Side-chain replacements in a nanobody against peptidyl-prolyl cis-trans isomerase C

The starting design was a nanobody (VHH) modelled against peptidyl-prolyl cis-trans isomerase C. All structures and binding changes came from computational prediction, and none was measured at the bench.

Target sequence: MAKTAAALHILVKEEKLALDLLEQIKNGADFGKLAKKHSICPSGKRGGDLGEFRQGQMVPAFDKVVFSCPVLEPTGPLHTQFGYHIIKVLYRN

Starting design: QLQLVESGGGLVQAGGSMRLSCAASRNIAYYLVGWHRQAPGKQRELVAKIYIDDTDYADSVKGRFTISRDNTKNTVYLQMNSLKVEDTAVYYCAAQEILKIYEYWGQGTQVTVSS

Folding the sequences together gives this model.
């Protein structure tokens, strides 16, 4: 059976903003509120909630991080062709 | 699913201009959309890409080609100026949803630049 995960996500164009947001989240800022304010991904309107997805469904760099990083630990910034990503895995199955 | 249809190709003299269109069957405002080309006997190469208002170009076309979008028409354009014989290729439109590995491709449109 394919592995699954659920995650919160923020996408921004600039690395400086991504680093600032990540630091804020690590210091207790609400991930969902920052996603609604700053994320350029449609999921930002849902507080960054990507829902559940299968391993292999996402771009390789994102998939690798999601299925290896510590659960509930804000992670990033990850650079991809879309910009800079902040990720918080909620669970893996 | 999402369908992409390229148009605007044809025969043009070197130094001329041409605009390609990529019409999508639904809203692609949040897709990464790219124009690619494949010349005979060559591998397909990315020419230009656009995400929201961010654009990027291959070095071989910088200053000559401009990618743009009109979200009210679900259409992405490639304006090609100062065309060279080396630009002769089949041009393909591709779209990829954020983070998803799957890419949607159009059928391609032939651009032939004559000297």
């Amino acid at each position: 059976m394919a592995k699954t995960a659920a995650a919160l996500h923020i996408l921004v164009k600039e690395e400086k903003l991504a680093l600032d947001l990540l630091e804020q989240i690590k210091n207790g800022a609400d991930f969902g509120k920052l996603a609604k304010k700053h994320s350029i991904c449609p999921s930002g309107k849902r507080g960054g909630d990507l829902g559940e997805f299968r391993q292999g469904q996402m771009v390789p760099a994102f998939d690798k991080v999601v299925f290896s990083c510590p659960v509930l630990e804000p992670t990033g910034p990850l650079h991809t062709q879309f910009g800079y990503h902040i990720i918080k895995v909620l669970y893996r199955n | 699913q999402l369908q992409l249809v390229e148009s605007g190709g044809g025969l043009v003299q070197a130094g001329g201009s041409m605009r390609l269109s990529c019409a999508a069957s639904r809203n692609i405002a949040y897709y990464l959309v790219g124009w690619h080309r494949q010349a005979p006997g060559k591998q397909r190469e990315l020419v230009a890409k656009i995400y929201i208002d961010d654009t990027d170009y291959a070095d071989s076309v910088k200053g000559r080609f401009t990618i743009s979008r009109d979200n009210t028409k679900n259409t992405v354009y490639l304006q090609m100026n100062s065309l060279k014989v080396e630009d002769t290729a089949v041009y393909y439109c591709a779209a990829q949803e954020i983070l998803k590995i799957y890419e949607y491709w159009g059928q391609g449109t032939q651009v032939t630049v004559s000297s």

Numbering runs sequentially along each chain, not by an antibody scheme. In CDR3, Leu99 sat among target His9, Leu50, Phe62 and His85, and the backbones of Leu99 and Ile101 hydrogen-bonded to those of target Val59 and Gln57, respectively. CDR2 lay against target Leu11, Lys13 and Ile40, while CDR1 met target Pro42, Gln81 and Phe82. This was the first working design, and each variant was built on and compared with the working design of the moment.

The first replacement was Ile101 to Val, shortening a side chain that rested on target Pro60. It was predicted to be tolerated, with no gain, and was not kept. Valine lost the proline contact but retained the backbone bond to target Gln57, suggesting that the lost packing contributed little.

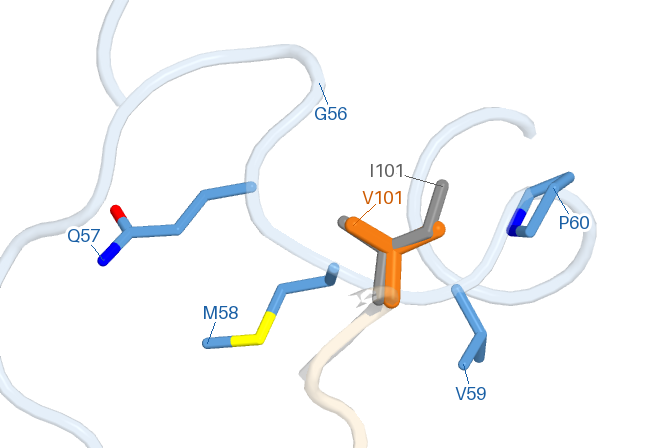
Ile101 to Val, with the old side chain in gray, the new one in orange, and target Gly56 through Pro60 in blue. Throughout, dashed lines are the polar contacts of just the one model drawn; some don't hold up in repeat predictions, and the text doesn't count them.

Asp53 to Asn was paired with Leu99 to Tyr. The CDR2 aspartate had formed a salt bridge with target Lys13, and the leucine had occupied the pocket by target Phe62. Predicted affinity decreased, and the complex could not be modelled reliably. Lost charge or a crowded pocket could have been responsible.

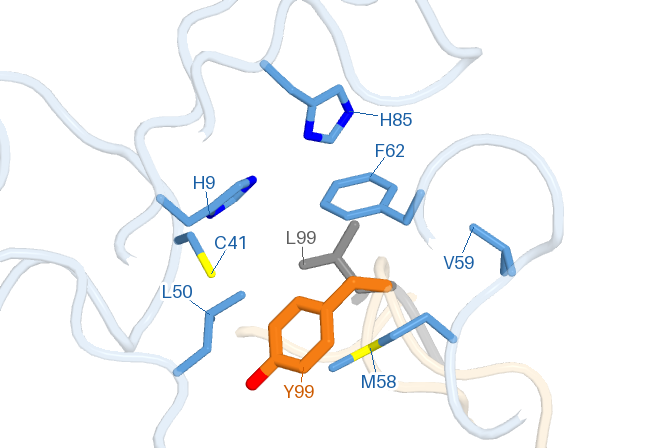
Leu99 to Tyr, with target His9, Leu50, Phe62 and His85.

Ile98 to Met and Ile101 to His changed CDR3 residues that touched target Phe82 and Pro60, respectively. The variant scored about level with the working design, which stayed in place. Methionine reached target Leu11 as well as Phe82, and histidine preserved the contacts of Ile101. Both positions appeared to allow some variation.

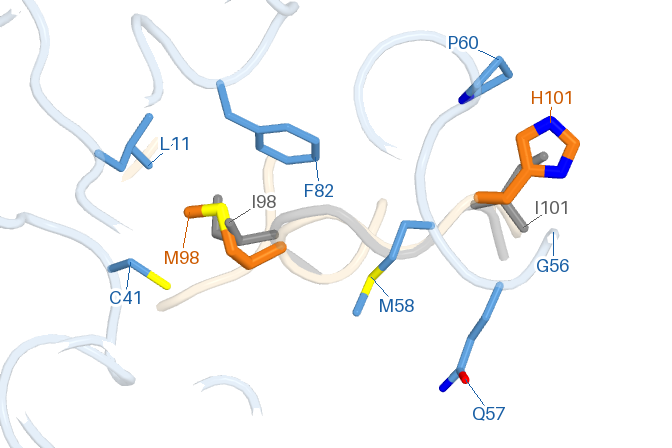
Ile98 to Met and Ile101 to His, with target Leu11, Gln57, Pro60 and Phe82.

Asp54 to Gly removed a CDR2 side chain that lay against target Lys13 and formed a salt bridge with it. The predicted effect was negative, and the binder's placement was uncertain. The charge pair probably mattered, although glycine may also have loosened the loop.

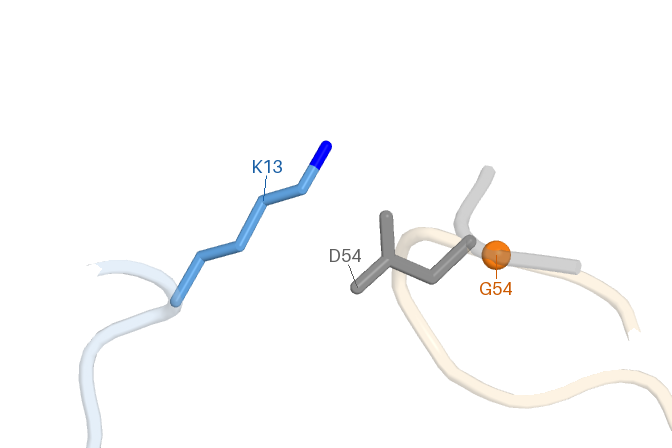
Asp54 to Gly, beside target Lys13.

Next came Gln96 to Phe with Leu99 to Met. Gln96, in CDR3, had hydrogen-bonded to target Gln81 and touched target Phe82, while Leu99 had filled the pocket. This variant scored below the working design and gave no dependable structure. Phenylalanine cannot make glutamine's hydrogen bond, and methionine is more flexible than leucine, so either might have cost something.

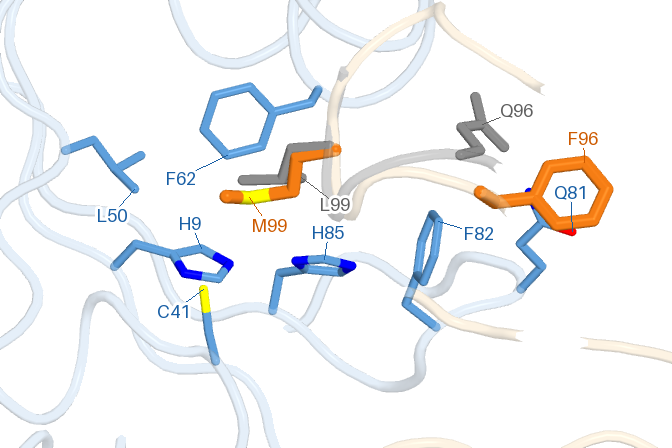
Gln96 to Phe and Leu99 to Met, with target Leu50, Phe62, Gln81 and Phe82.

Ile98 to Tyr, tried alone, put an aromatic ring where isoleucine had met target Phe82. Predicted affinity was lower. No trustworthy contacts emerged, but the rigid ring may have been too bulky for a space that had accepted flexible methionine.

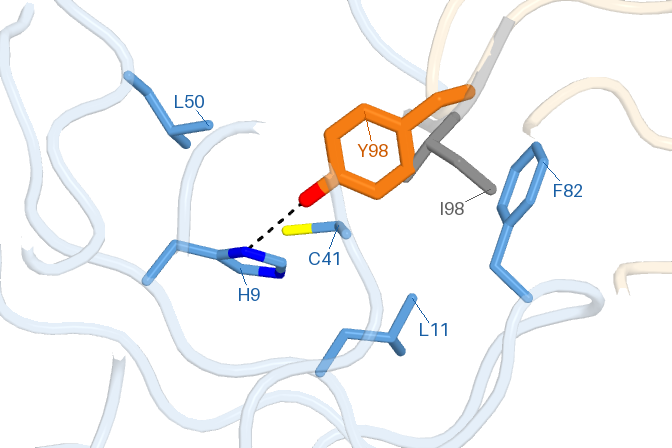
Ile98 to Tyr, with target Leu11, Cys41 and Phe82.

Lys100 to Asn and Ile101 to Arg altered CDR3 neighbours that lay against target Met58 and Pro60, respectively. Predicted affinity increased, and this became the working design. Asn100 only grazed target Gln57 and Val59. Arg101 kept the isoleucine's contacts and added hydrogen bonds to the backbone of target Gly56 and Met58. Arginine's long reach and hydrogen-bond donors suit exposed loop carbonyls, a plausible source of the gain, though this pair alone could not establish that.

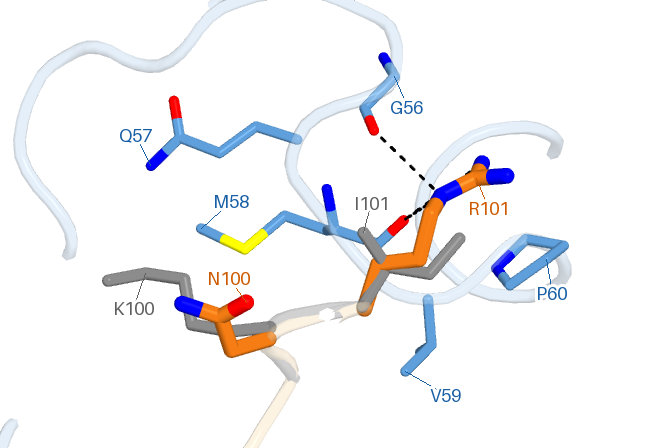
Lys100 to Asn and Ile101 to Arg, along target Gly56 through Pro60.

Gln96 to Phe was tried again, now with Leu99 to Gln, changing the partner of target Gln81 and the pocket residue. The pair was predicted to be strongly damaging, with no reliable binding geometry. Burying a polar amide near target Leu50 and Phe62 would probably be costly, on top of any loss at position 96.

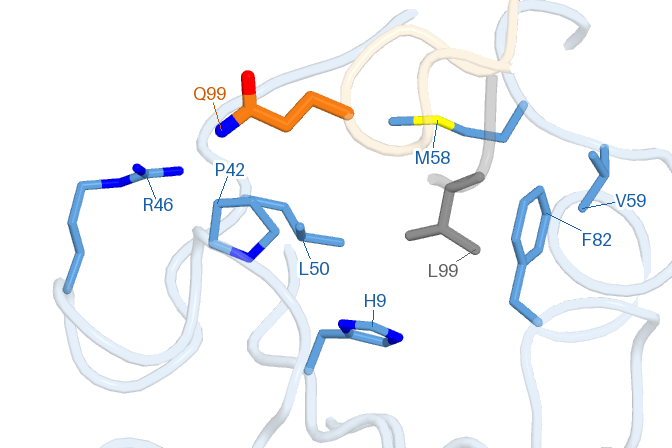
Leu99 to Gln, with the variant superimposed on the earlier design's pose, near target His9, Leu50, Met58 and Val59.

Gln96 to Tyr came with Ile98 to Leu. The glutamine had bonded to target Gln81, and Ile98 now touched target Leu11, Cys41 and Phe82. Predicted affinity decreased, and the interface was left unresolved. Every aromatic replacement at 96 had accompanied a loss, but always alongside another edit.

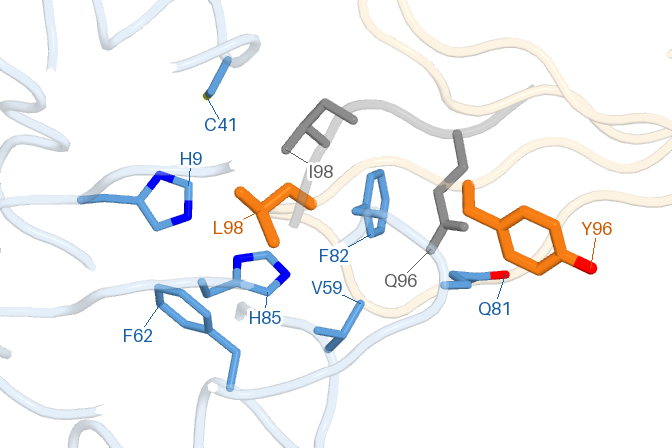
Gln96 to Tyr and Ile98 to Leu, with target Cys41, Gln81 and Phe82.

Glu97 to Tyr and Arg101 to Val replaced a CDR3 residue that scarcely reached target Phe82 and the arginine that bonded to target Gly56 and Met58. The variant scored below the working design and could not be placed with confidence. Valine cannot supply arginine's side-chain hydrogen bonds, which may explain the drop, but the tyrosine's share was unknown.

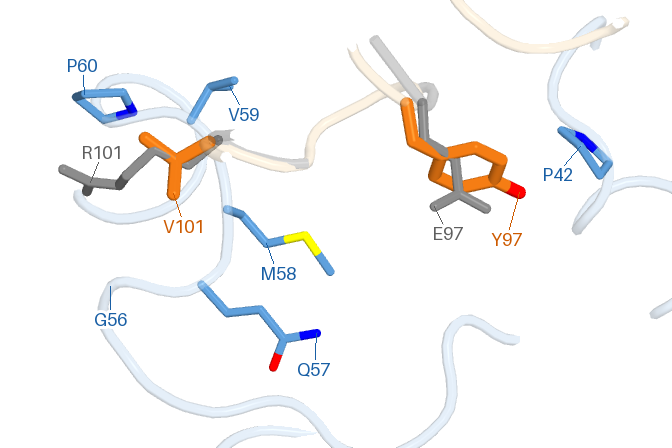
Glu97 to Tyr and Arg101 to Val, with target Pro42 and Gly56 through Pro60.

Tyr51 to Phe was combined with Ile98 to Val. Tyr51, in CDR2, had touched target Ile40 and hydrogen-bonded to its backbone, while Ile98 had met target Leu11, Cys41 and Phe82. The predicted effect was positive, and both replacements were carried forward. Phe51 gave up the hydrogen bond and settled against target Leu11 and Phe82, Val98 touched only target Phe82, and binder Ile52 regained contact with target Ile40. The two smaller side chains may have fitted this hydrophobic patch better together.

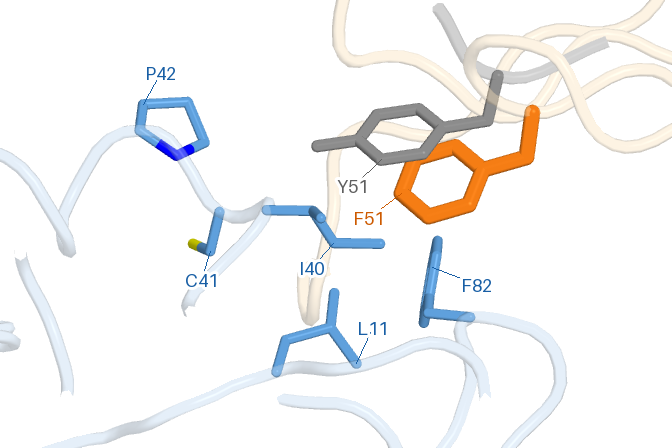
Tyr51 to Phe, with target Leu11, Ile40 and Phe82.

Ile52 to Arg and Val98 to Leu enlarged residues resting on target Ile40 and Phe82, respectively. Predicted affinity was much lower. Arg52 added a hydrogen bond to the backbone of target Ile40, and Leu98 additionally reached target Leu11 and Cys41. However, Gln96 lost its packing against target Phe82, and Arg101 lost its bonds to target Gly56 and Met58. The extra bulk seemed to gain local contacts by disturbing others.

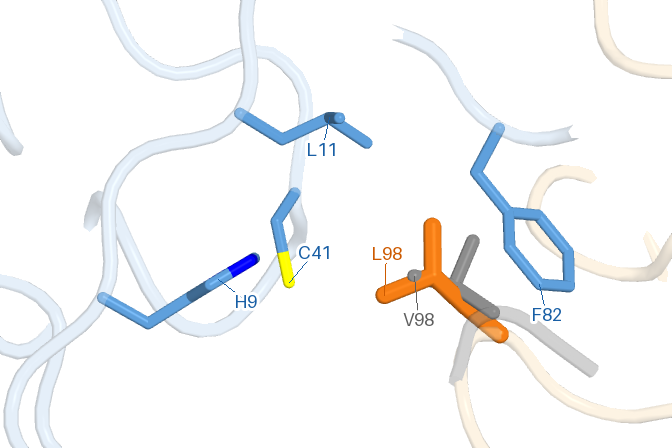
Val98 to Leu, with target His9, Leu11, Cys41 and Phe82.

Asp53 to Trp was paired with Arg101 to Thr. Asp53 by now had no consistent target contact, whereas Arg101 bonded to the target loop around Gln57. The variant scored far below the working design, without a credible pose. Threonine was probably too short to replace arginine's bonds, and the large tryptophan may have added a penalty.

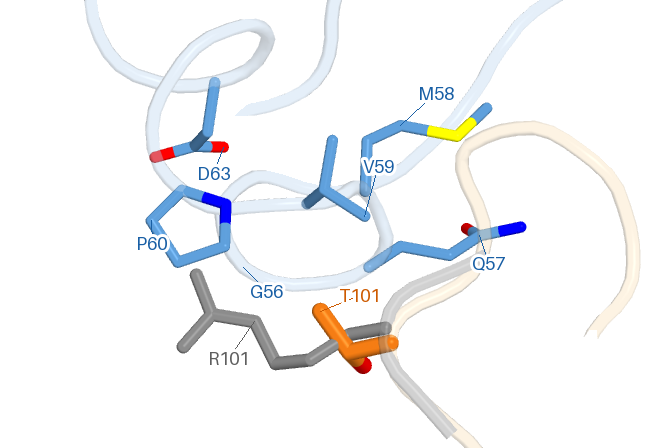
Arg101 to Thr, with target Gly56 through Pro60 and Asp63.

Asn100 to Lys put the starting residue back where asparagine only brushed target Gln57 and Val59. Predicted affinity increased greatly, and the variant became the working design. Lys100 again lay against target Met58, probably through the long hydrocarbon stretch that asparagine lacks. This suggested that Arg101 had driven the earlier paired gain despite the asparagine.

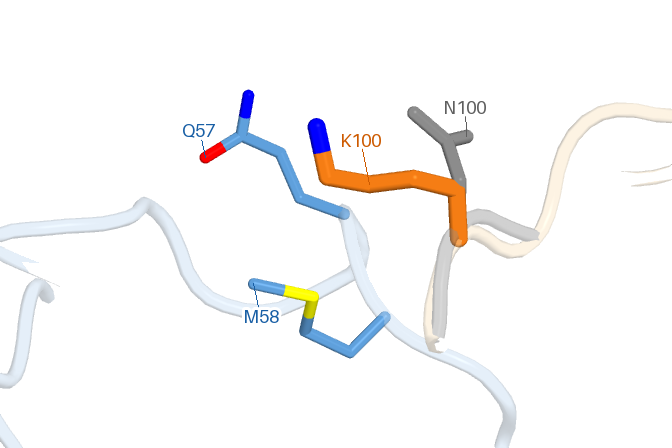
Asn100 to Lys, beside target Gln57 and Met58.

Tyr30 to Asp and Val98 to Ala changed the CDR1 ring on target Pro42 and the CDR3 side chain on target Phe82. The predicted effect was strongly negative. Both new residues kept those partners, so the contacts alone did not explain it. Less buried hydrophobic surface, or a charge beside the proline, might have been the cause.

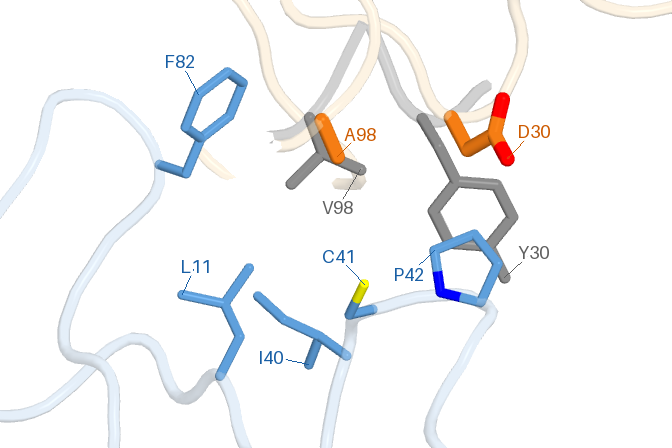
Tyr30 to Asp and Val98 to Ala, with target Leu11, Pro42 and Phe82.

Leu99 to Trp changed only the residue enclosed by target His9, Leu50, Phe62 and His85. It was predicted to be severely damaging, and no convincing complex resulted. The indole was probably too large for the pocket.

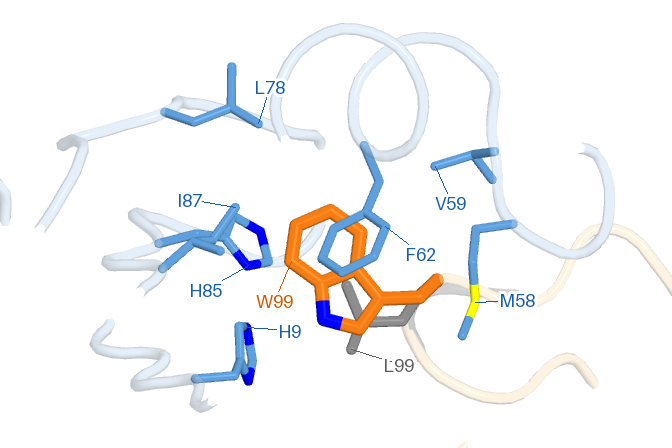
Leu99 to Trp, with target His9, Val59, Phe62 and His85.

Leu99 to Tyr with Arg101 to Ser replaced both the pocket residue and the partner of target Gly56 and Met58. Predicted affinity decreased sharply, and the binding mode was uncertain. A crowded pocket and lost hydrogen bonds would fit the earlier variants, although their effects could not be separated.

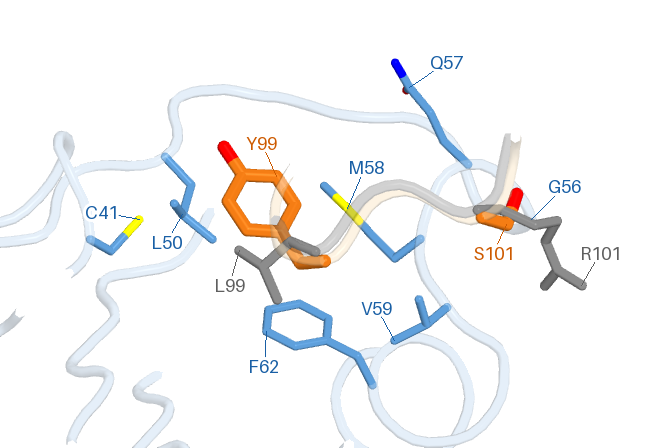
Leu99 to Tyr and Arg101 to Ser, with target Leu50, Gly56, Met58 and Phe62.

The best design overall was the one made by Asn100 to Lys. It differed from the start by Tyr51 to Phe, Ile98 to Val and Ile101 to Arg, had a much higher predicted affinity, and gave a confidently modelled interface.

Final design: QLQLVESGGGLVQAGGSMRLSCAASRNIAYYLVGWHRQAPGKQRELVAKIFIDDTDYADSVKGRFTISRDNTKNTVYLQMNSLKVEDTAVYYCAAQEVLKRYEYWGQGTQVTVSS

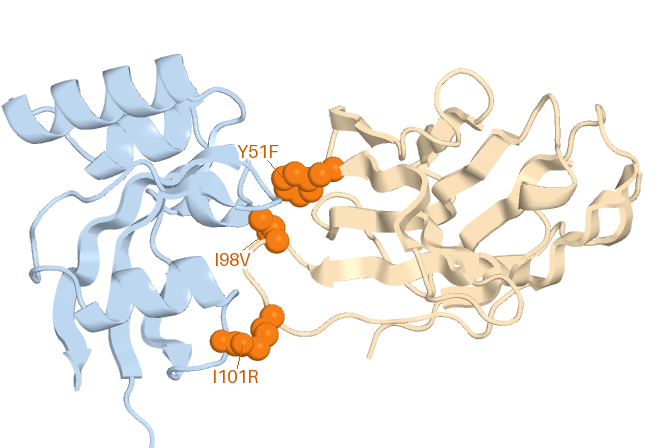
The whole final complex, with the target in pale blue, the binder in pale orange, and side chains that differ from the start as orange spheres.

Against this target, the predictions favored a CDR3 that places leucine at 99 in the pocket of target His9, Leu50, Phe62 and His85, lysine at 100 along target Met58, and arginine at 101 bonding to the neighbouring target backbone. Around target Phe82, they favored compact valine at 98 together with phenylalanine at 51, and glutamine at 96 bonding to target Gln81. Aspartate at 54 opposite target Lys13, tyrosine at 30 on target Pro42 and isoleucine at 52 on target Ile40 supported that core.

Single replacements argued against tryptophan at 99, tyrosine at 98, asparagine at 100 and glycine at 54. Paired ones argued less directly against other substitutes for Leu99, aromatics at 96, short side chains in place of Arg101, and charges at 30 or 52. Added contacts were not favored when they came at the expense of existing ones in CDR3.